The target is ribonuclease P protein subunit p14 from Gadoidei, or possibly one domain of it. Its binding site spans strands, neighbouring helices and loops, mixing hydrophobic and charged side chains.

Target sequence: MQPAIFERVVVKNSPVYQYMKVSLVLEHVQTKLTAVELKHLITTGLKSLYGEVGAAFPFDLLTFEEDTLTAVLRVYSRGLVRLWSSLTLLGFFQQQRCAFRVLQVSPYLLSLTGNSRDLTLD

Starting minibinder: GSSDSDETELRVLEIEIRELQRALAIIIEEALRPDDEEIRKALVELAKRLMERLEEDKEELEKWRESQ

In silico complex, binder last:
């Protein structure tokens, strides 16, 4: 069943926070991006979609791996869909096509960091 | 650009389409759980925005296929 992640998000009592593991895919694989630039890009996407109302539900950038462009974000559970939508609607970065891949969503940070040494999966 | 650059752009576009479809499915499921009318209305508006982007991306993909 394709919606396994979906079922985990919807089924039980909503935890206060949700954690999203995402990677940014860019047309030009040599493009470098800092954590500050990533946070700005995501913030711009939220403001573009929701204006000032969207900015009232901030997110946290907990980790960012520049080599893989992989990040872990934290957001209040009621803001998860807004953040997810803003990421998927972000189609361009610095005039090159981009896409965010949502790799995992969980109310438990440890499930995203199953390897205690890093966030990268086997 | 070059042929390699075009293939990379096409690959990224296909990823975006897939992620939009996944996000839309989640939004629709959340809209079926009406905790609040205001939340439901916001989810419907969001779904419409994602559907519009998905249609735009599909049209761009078709143009890419026609130009081969």
């Amino acid at each position: 069943m394709q919606p396994a992640i979906f079922e985990r998000v919807v089924v039980k009592n909503s935890p206060v926070y949700q954690y999203m593991k995402v990677s940014l895919v860019l047309e030009h694989v040599q493009t470098k991006l800092t954590a500050v630039e990533l946070k700005h890009l995501i913030t711009t996407g939220l403001k573009s979609l929701y204006g000032e109302v969207g900015a009232a539900f901030p997110f946290d950038l907990l980790t960012f791996e520049e080599d893989t462009l992989t990040a872990v974000l934290r957001v209040y559970s009621r803001g998860l869909v807004r953040l997810w939508s803003s990421l998927t609607l972000l189609g361009f970065f610095q005039q090159q096509r981009c896409a965010f891949r949502v790799l995992q969503v969980s109310p438990y940070l440890l499930s995203l960091t199953g390897n205690s040494r890093d966030l990268t999966l086997d | 650009g070059s042929s390699d650059s075009d293939e990379t752009e096409l690959r990224v576009l296909e990823i975006e389409i897939r992620e939009l479809q996944r996000a839309l499915a989640i939004i629709i499921e959340e809209a079926l759980r009406p905790d609040d009318e205001e939340i439901r209305k916001a989810l419907v508006e969001l779904a419409k925005r994602l559907m519009e982007r998905l249609e735009e991306d599909k049209e761009e993909l078709e143009k890419w296929r026609e130009s081969q």

The 68-residue binder lays its first helix across the target's strands and on towards target W84 and T88, while its second helix meets target L49 and L89. Every structure and effect on binding described here is computed rather than measured. Each variant is made from the working design, the best so far, which is initially the starting sequence. Swapped positions always belong to the binder.

## Positions 46 and 53

Swapping L to E at position 46 and R to K at position 53 is predicted to impair binding severely. In the second helix, glutamate trades packing against target L49 and S85 for hydrogen bonds to Y50 and S85. Lysine still touches target L89 but loses arginine's bond to its backbone. Either swap could be responsible.

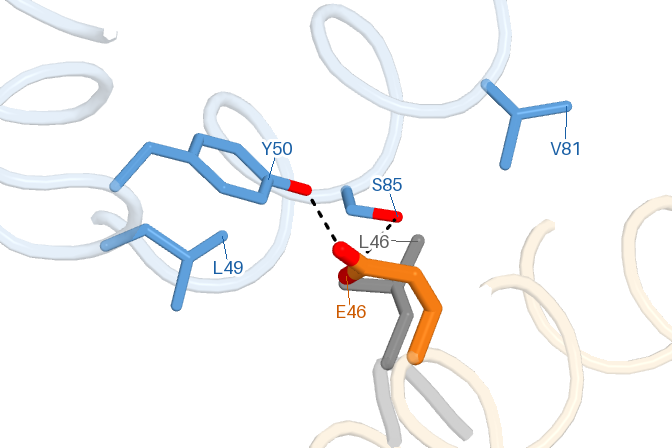
L to E at position 46, with the old side chain gray, the new one orange, and target L49, Y50, V81 and S85 blue. Each close-up shows one of several predicted models, with close polar atoms joined by dashes; some don't hold up in repeat predictions, and the text doesn't count them.

## Positions 12 and 49

With V to L at position 12 and R to E at position 49, computed binding drops sharply. The original valine rests on target R97, C98 and A99, and the arginine on target L49. The variant cannot be placed reliably, so its contacts are unknown.

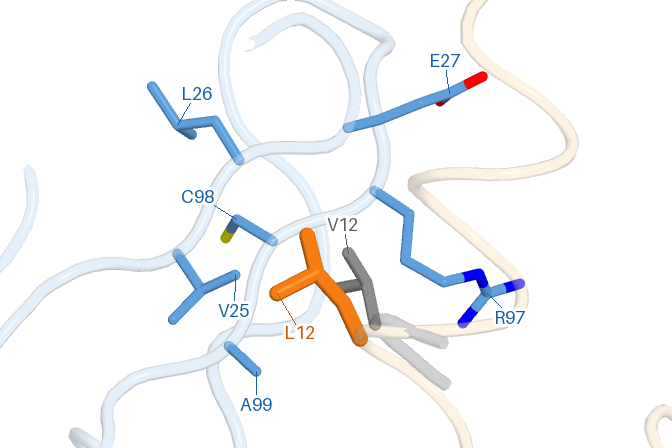
V to L at position 12, overlaid on the earlier pose, near target R97, C98 and A99.

## Position 13

L to F at position 13 is predicted to destabilize the complex greatly. Leucine lies against target R97, where a rigid ring may not fit, although no dependable pose confirms this.

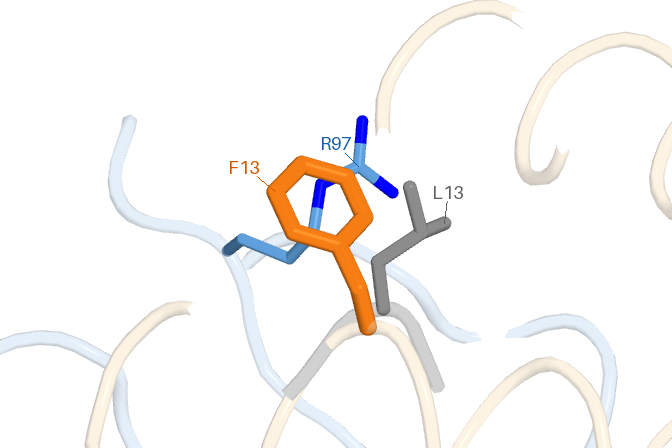
L to F at position 13 beside target R97.

## Positions 8, 16 and 22

Combining T to V at position 8, E to F at position 16 and R to M at position 22 lowers computed binding. Phenylalanine spreads over target V25 to E27 and R97 to A99, but binder positions 9 and 16 lose their salt bridges to target R97. Binder S5 loses its hydrogen bond to target E27, and neither valine nor methionine makes lasting contact. The added packing apparently fails to repay the polar losses.

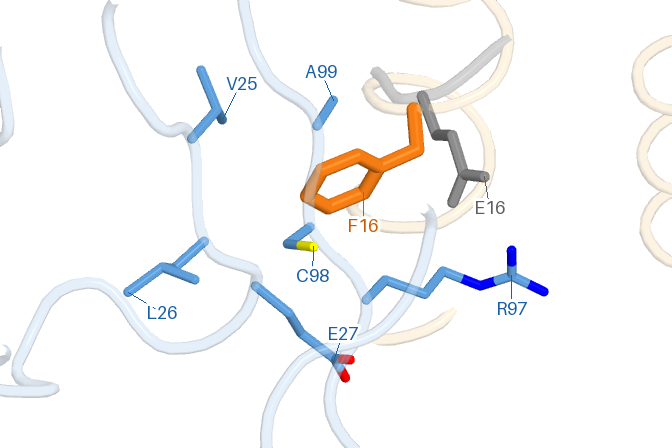
E to F at position 16 near target V25 to E27 and R97 to A99, with the old binder overlaid on the new pose.

## Position 53

R to A at position 53 is predicted to impair binding greatly, leaving the binder's placement uncertain. Alanine is too short to reproduce arginine's packing and backbone hydrogen bond at target L89, which suggests that these anchor the second helix.

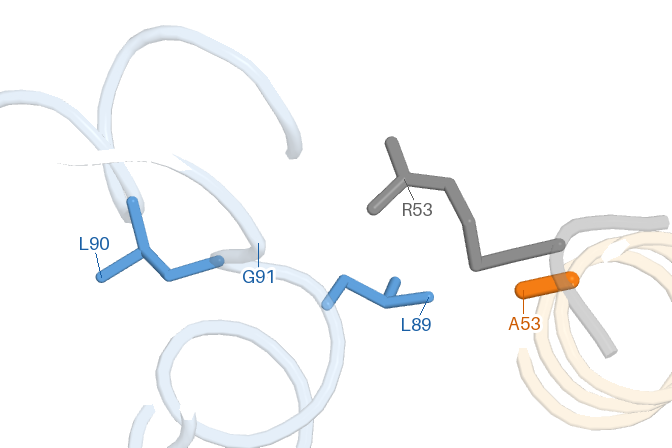
R to A at position 53 near target L89, L90 and G91.

## Position 15

After I to M at position 15, computed binding falls steeply and no clear pose emerges. Isoleucine sits on target V25, A99 and R101, a strand surface that may suit its compact branching better than a flexible chain.

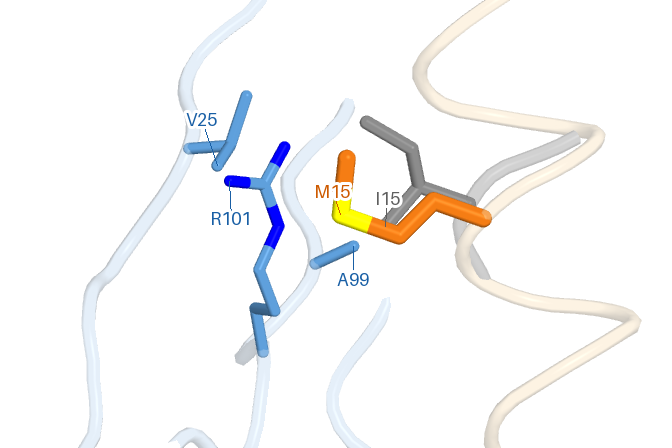
I to M at position 15 with target V25, A99 and R101.

## Position 43

L to F at position 43 leaves computed binding about level. The ring packs against target V81, which leucine only grazes, but binder S5 loses its hydrogen bond to target E27. The swap is not kept.

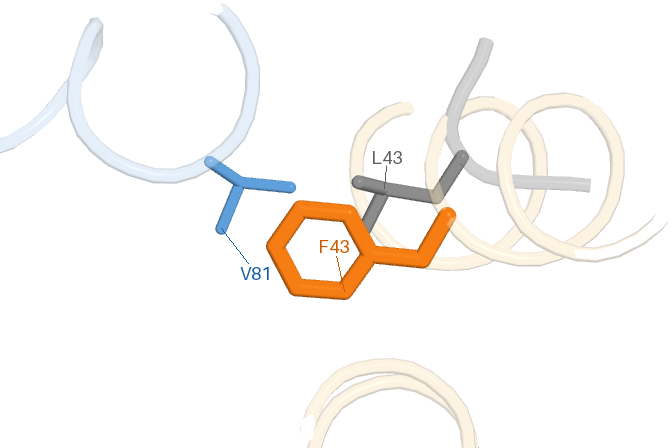
L to F at position 43 beside target V81.

## Positions 12, 15 and 29

Together, V to L at position 12, I to R at position 15 and E to S at position 29 are predicted to destabilize the complex severely. No trustworthy pose results. The original glutamate only brushes the target, so disturbed hydrophobic packing at positions 12 and 15 is the likelier cause.

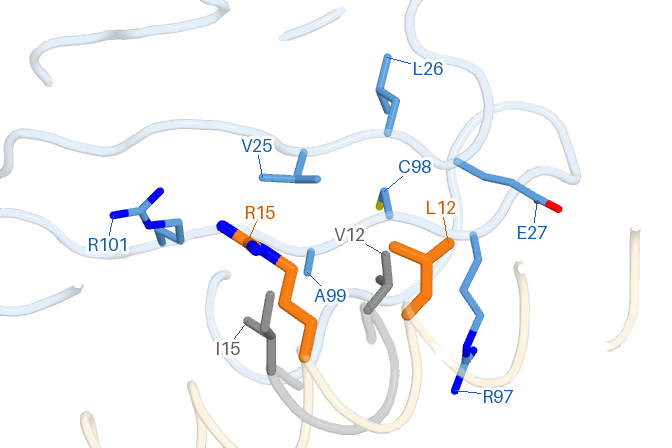
V to L at position 12 and I to R at position 15 near target V25, R97, A99 and R101.

## Positions 5, 18 and 49

S to R at position 5, with R to W at positions 18 and 49, sends computed binding far down. The swaps remove the serine bonded to target E27 and the arginine lying on target L49. Bulk may also matter, but the variant's placement is too uncertain to tell.

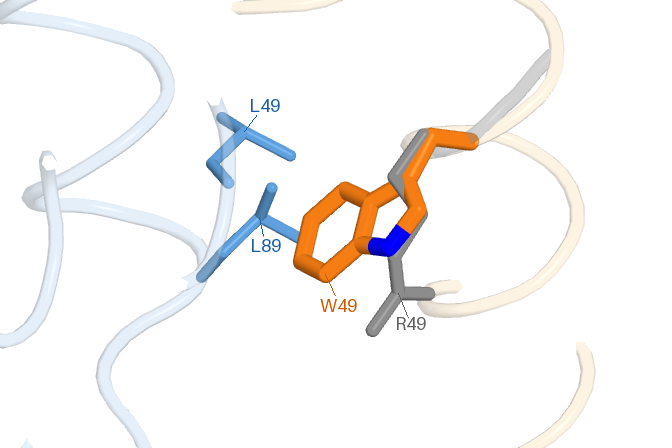
R to W at position 49, overlaid on the earlier pose, near target L49 and L89.

## Positions 5, 29 and 30

A variant with S to T at position 5, E to D at position 29 and E to H at position 30 is predicted to impair binding heavily. Serine bonds to target E27, while both glutamates merely skim the target. With no reliable new pose, these contacts do not explain so large a loss.

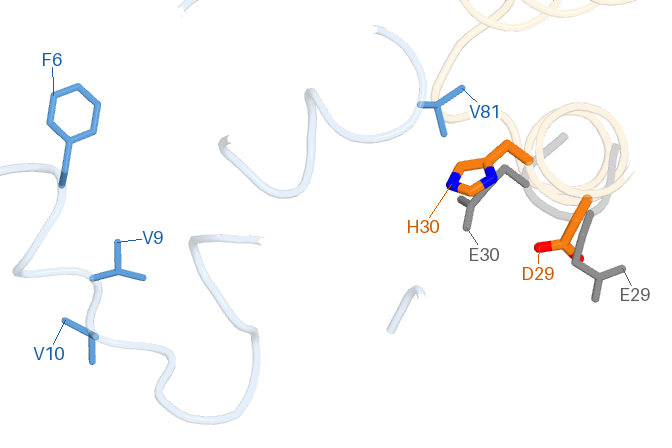
E to D at position 29 and E to H at position 30 near target F6, V10 and V81.

## Positions 8, 13 and 29

T to R at position 8, L to T at position 13 and E to D at position 29 leave computed binding essentially unchanged. Arginine hydrogen-bonds to the backbone of target L26, and threonine to target R97. Losses elsewhere, including binder E9's salt bridge, may offset these gains. The starting sequence remains the working design.

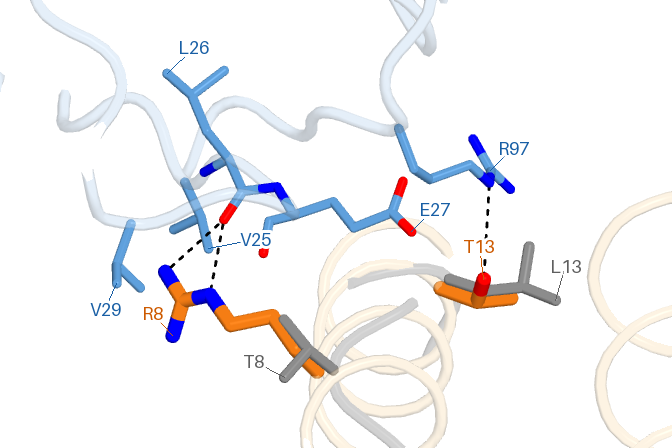
T to R at position 8 and L to T at position 13 near target L26, E27, V29 and R97.

## Position 43 again

L to N at position 43 is predicted to improve binding and enters the working design. Both the hydrophobic leucine and the polar asparagine scarcely reach target V81, so the contacts do not explain the gain.

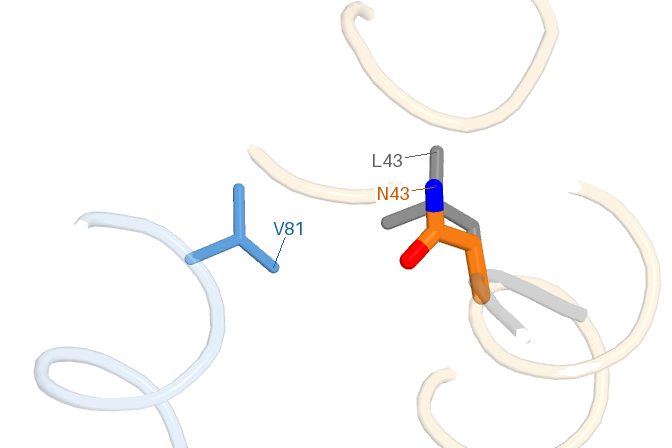
L to N at position 43 beside target V81.

## Position 9

With E to L at position 9, computed binding hardly moves, and glutamate stays. Leucine removes a negative charge near target E27 but forfeits a salt bridge to target R97, which gains one from binder D57. These effects may roughly cancel.

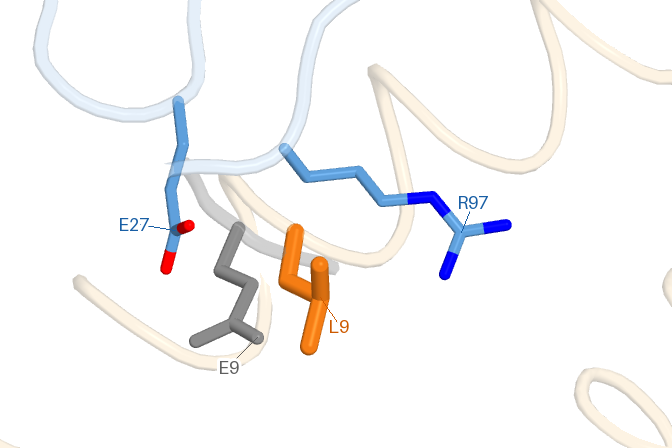
E to L at position 9 with target E27 and R97.

## Position 45

E to R at position 45 has little predicted effect and is not retained. Neither side chain steadily engages the target, which probably explains why reversing the charge is tolerated.

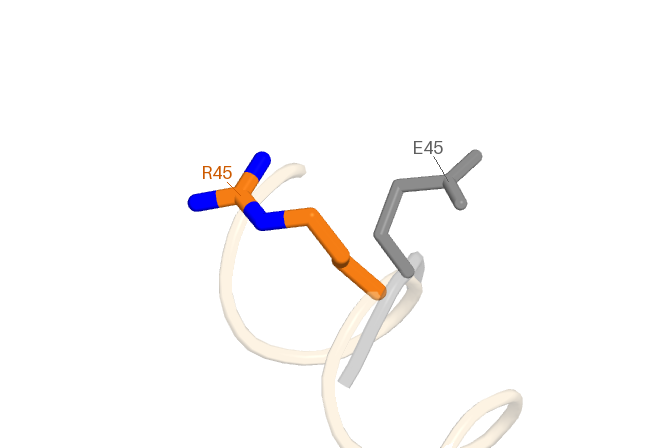
E to R at position 45, with no target residue close enough to draw.

## Position 42

A to E at position 42 is predicted to stabilize the complex and is carried forward. Alanine makes no lasting contact, whereas the longer, acidic glutamate reaches from the second helix to form a salt bridge with target R82. It also packs against and hydrogen-bonds to target Y50, and these additions plausibly account for the gain.

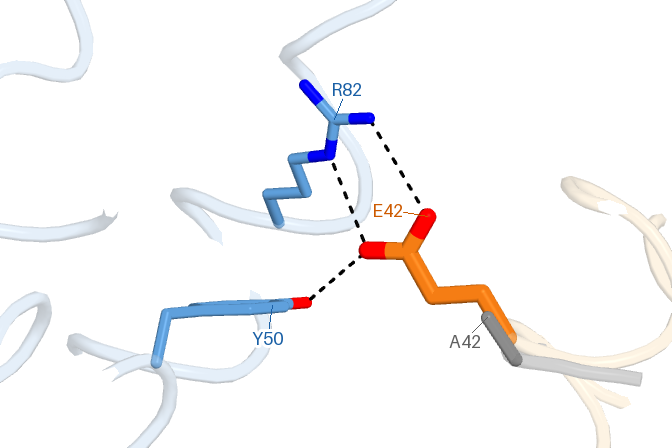
A to E at position 42 with target Y50 and R82.

## Positions 12, 16 and 46

With V to I at position 12, E to R at position 16 and L to V at position 46, computed binding goes up. Isoleucine keeps valine's branching near the backbone and extends its packing to target L26 and E27. Arginine replaces a salt bridge to target R97 with hydrogen bonds to the backbone of G91 and C98, a role suited to its several donors. Position 46 keeps target L49 and exchanges S85 for Y50. All three swaps are kept, though none can be credited alone.

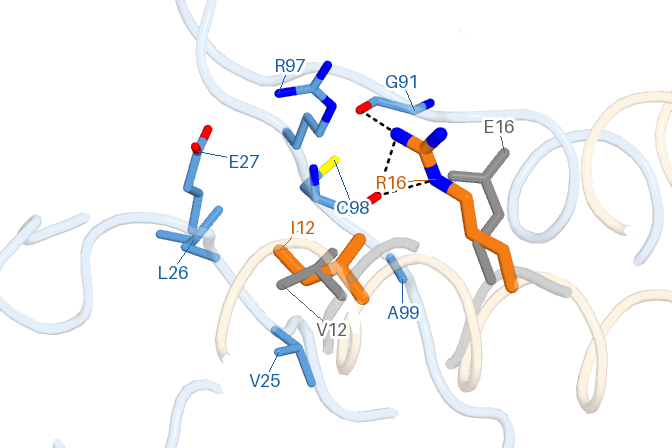
V to I at position 12 and E to R at position 16 near target L26, E27, G91, R97 and C98.

## Positions 8 and 34

T to M at position 8 and P to S at position 34 are predicted to improve binding, and both join the working design. Methionine reaches target V29 as well as E27. Binder S5 regains its bond to target E27, and binder E30 settles against target V81. Position 34 lies in a loop without steady target contact, but could contribute indirectly.

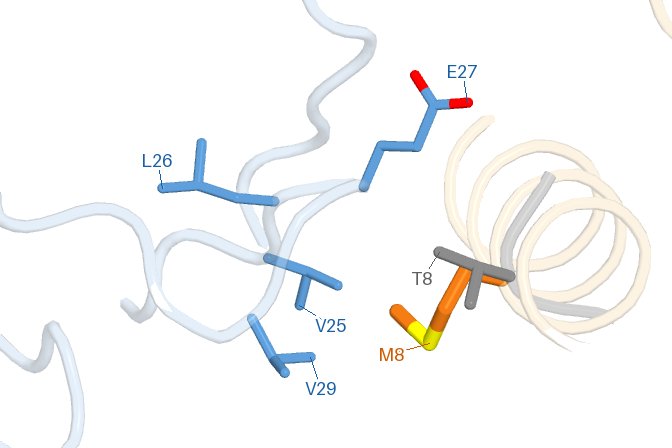
T to M at position 8 near target E27 and V29.

## Position 26

I to V at position 26 leaves computed binding much as it was. Both residues lie against target W84, so the extra methyl group seems dispensable. Isoleucine stays.

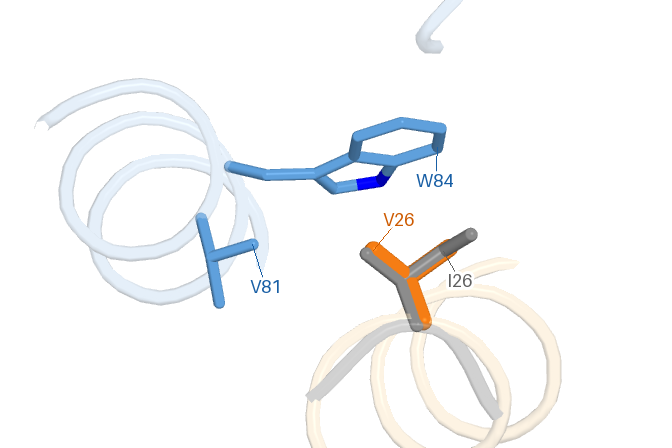
I to V at position 26 with target V81 and W84.

## Position 12

I to Y at position 12 is predicted to destabilize the complex. Tyrosine bonds to the backbone of target G91 and C98 but abandons V25, L26 and E27, while binder M8 loses target V29. The new bonds seem not to compensate for the lost packing.

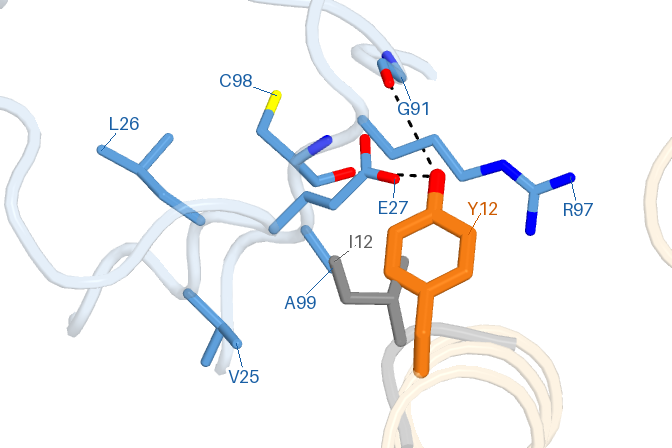
I to Y at position 12 near target V25 to E27, G91 and C98.

## The resulting design

The best design carries M8, I12, R16, S34, E42, N43 and V46, and its computed binding is far above that of the start, with a confidently predicted interface.

Final sequence: GSSDSDEMELRILEIRIRELQRALAIIIEEALRSDDEEIRKENVEVAKRLMERLEEDKEELEKWRESQ

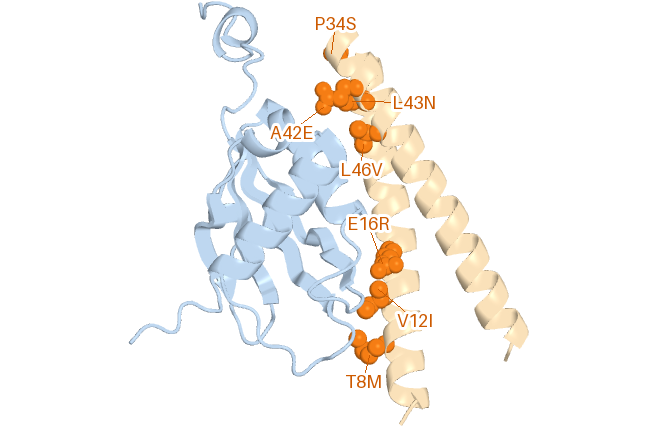
The final complex, with the target pale blue, the binder pale orange and the changed side chains as orange spheres.

## What the target favors

Along the first helix, the predictions favor branched hydrophobic residues on the target's strands, with isoleucine at positions 12 and 15. Binder M8, reaching target V29, and binder R16, bonding to the target's backbone, are favored in the combinations tried. In the second helix, they favor arginine at position 53 against target L89, glutamate at 42 beside target Y50 and R82, and asparagine at 43. An aliphatic residue at 46 also appears suitable, though it is never varied alone.

The predictions argue against phenylalanine at 13, tyrosine at 12, methionine at 15 and alanine at 53. More broadly, they favor adding contacts where the existing strand packing and the backbone bond to target L89 survive.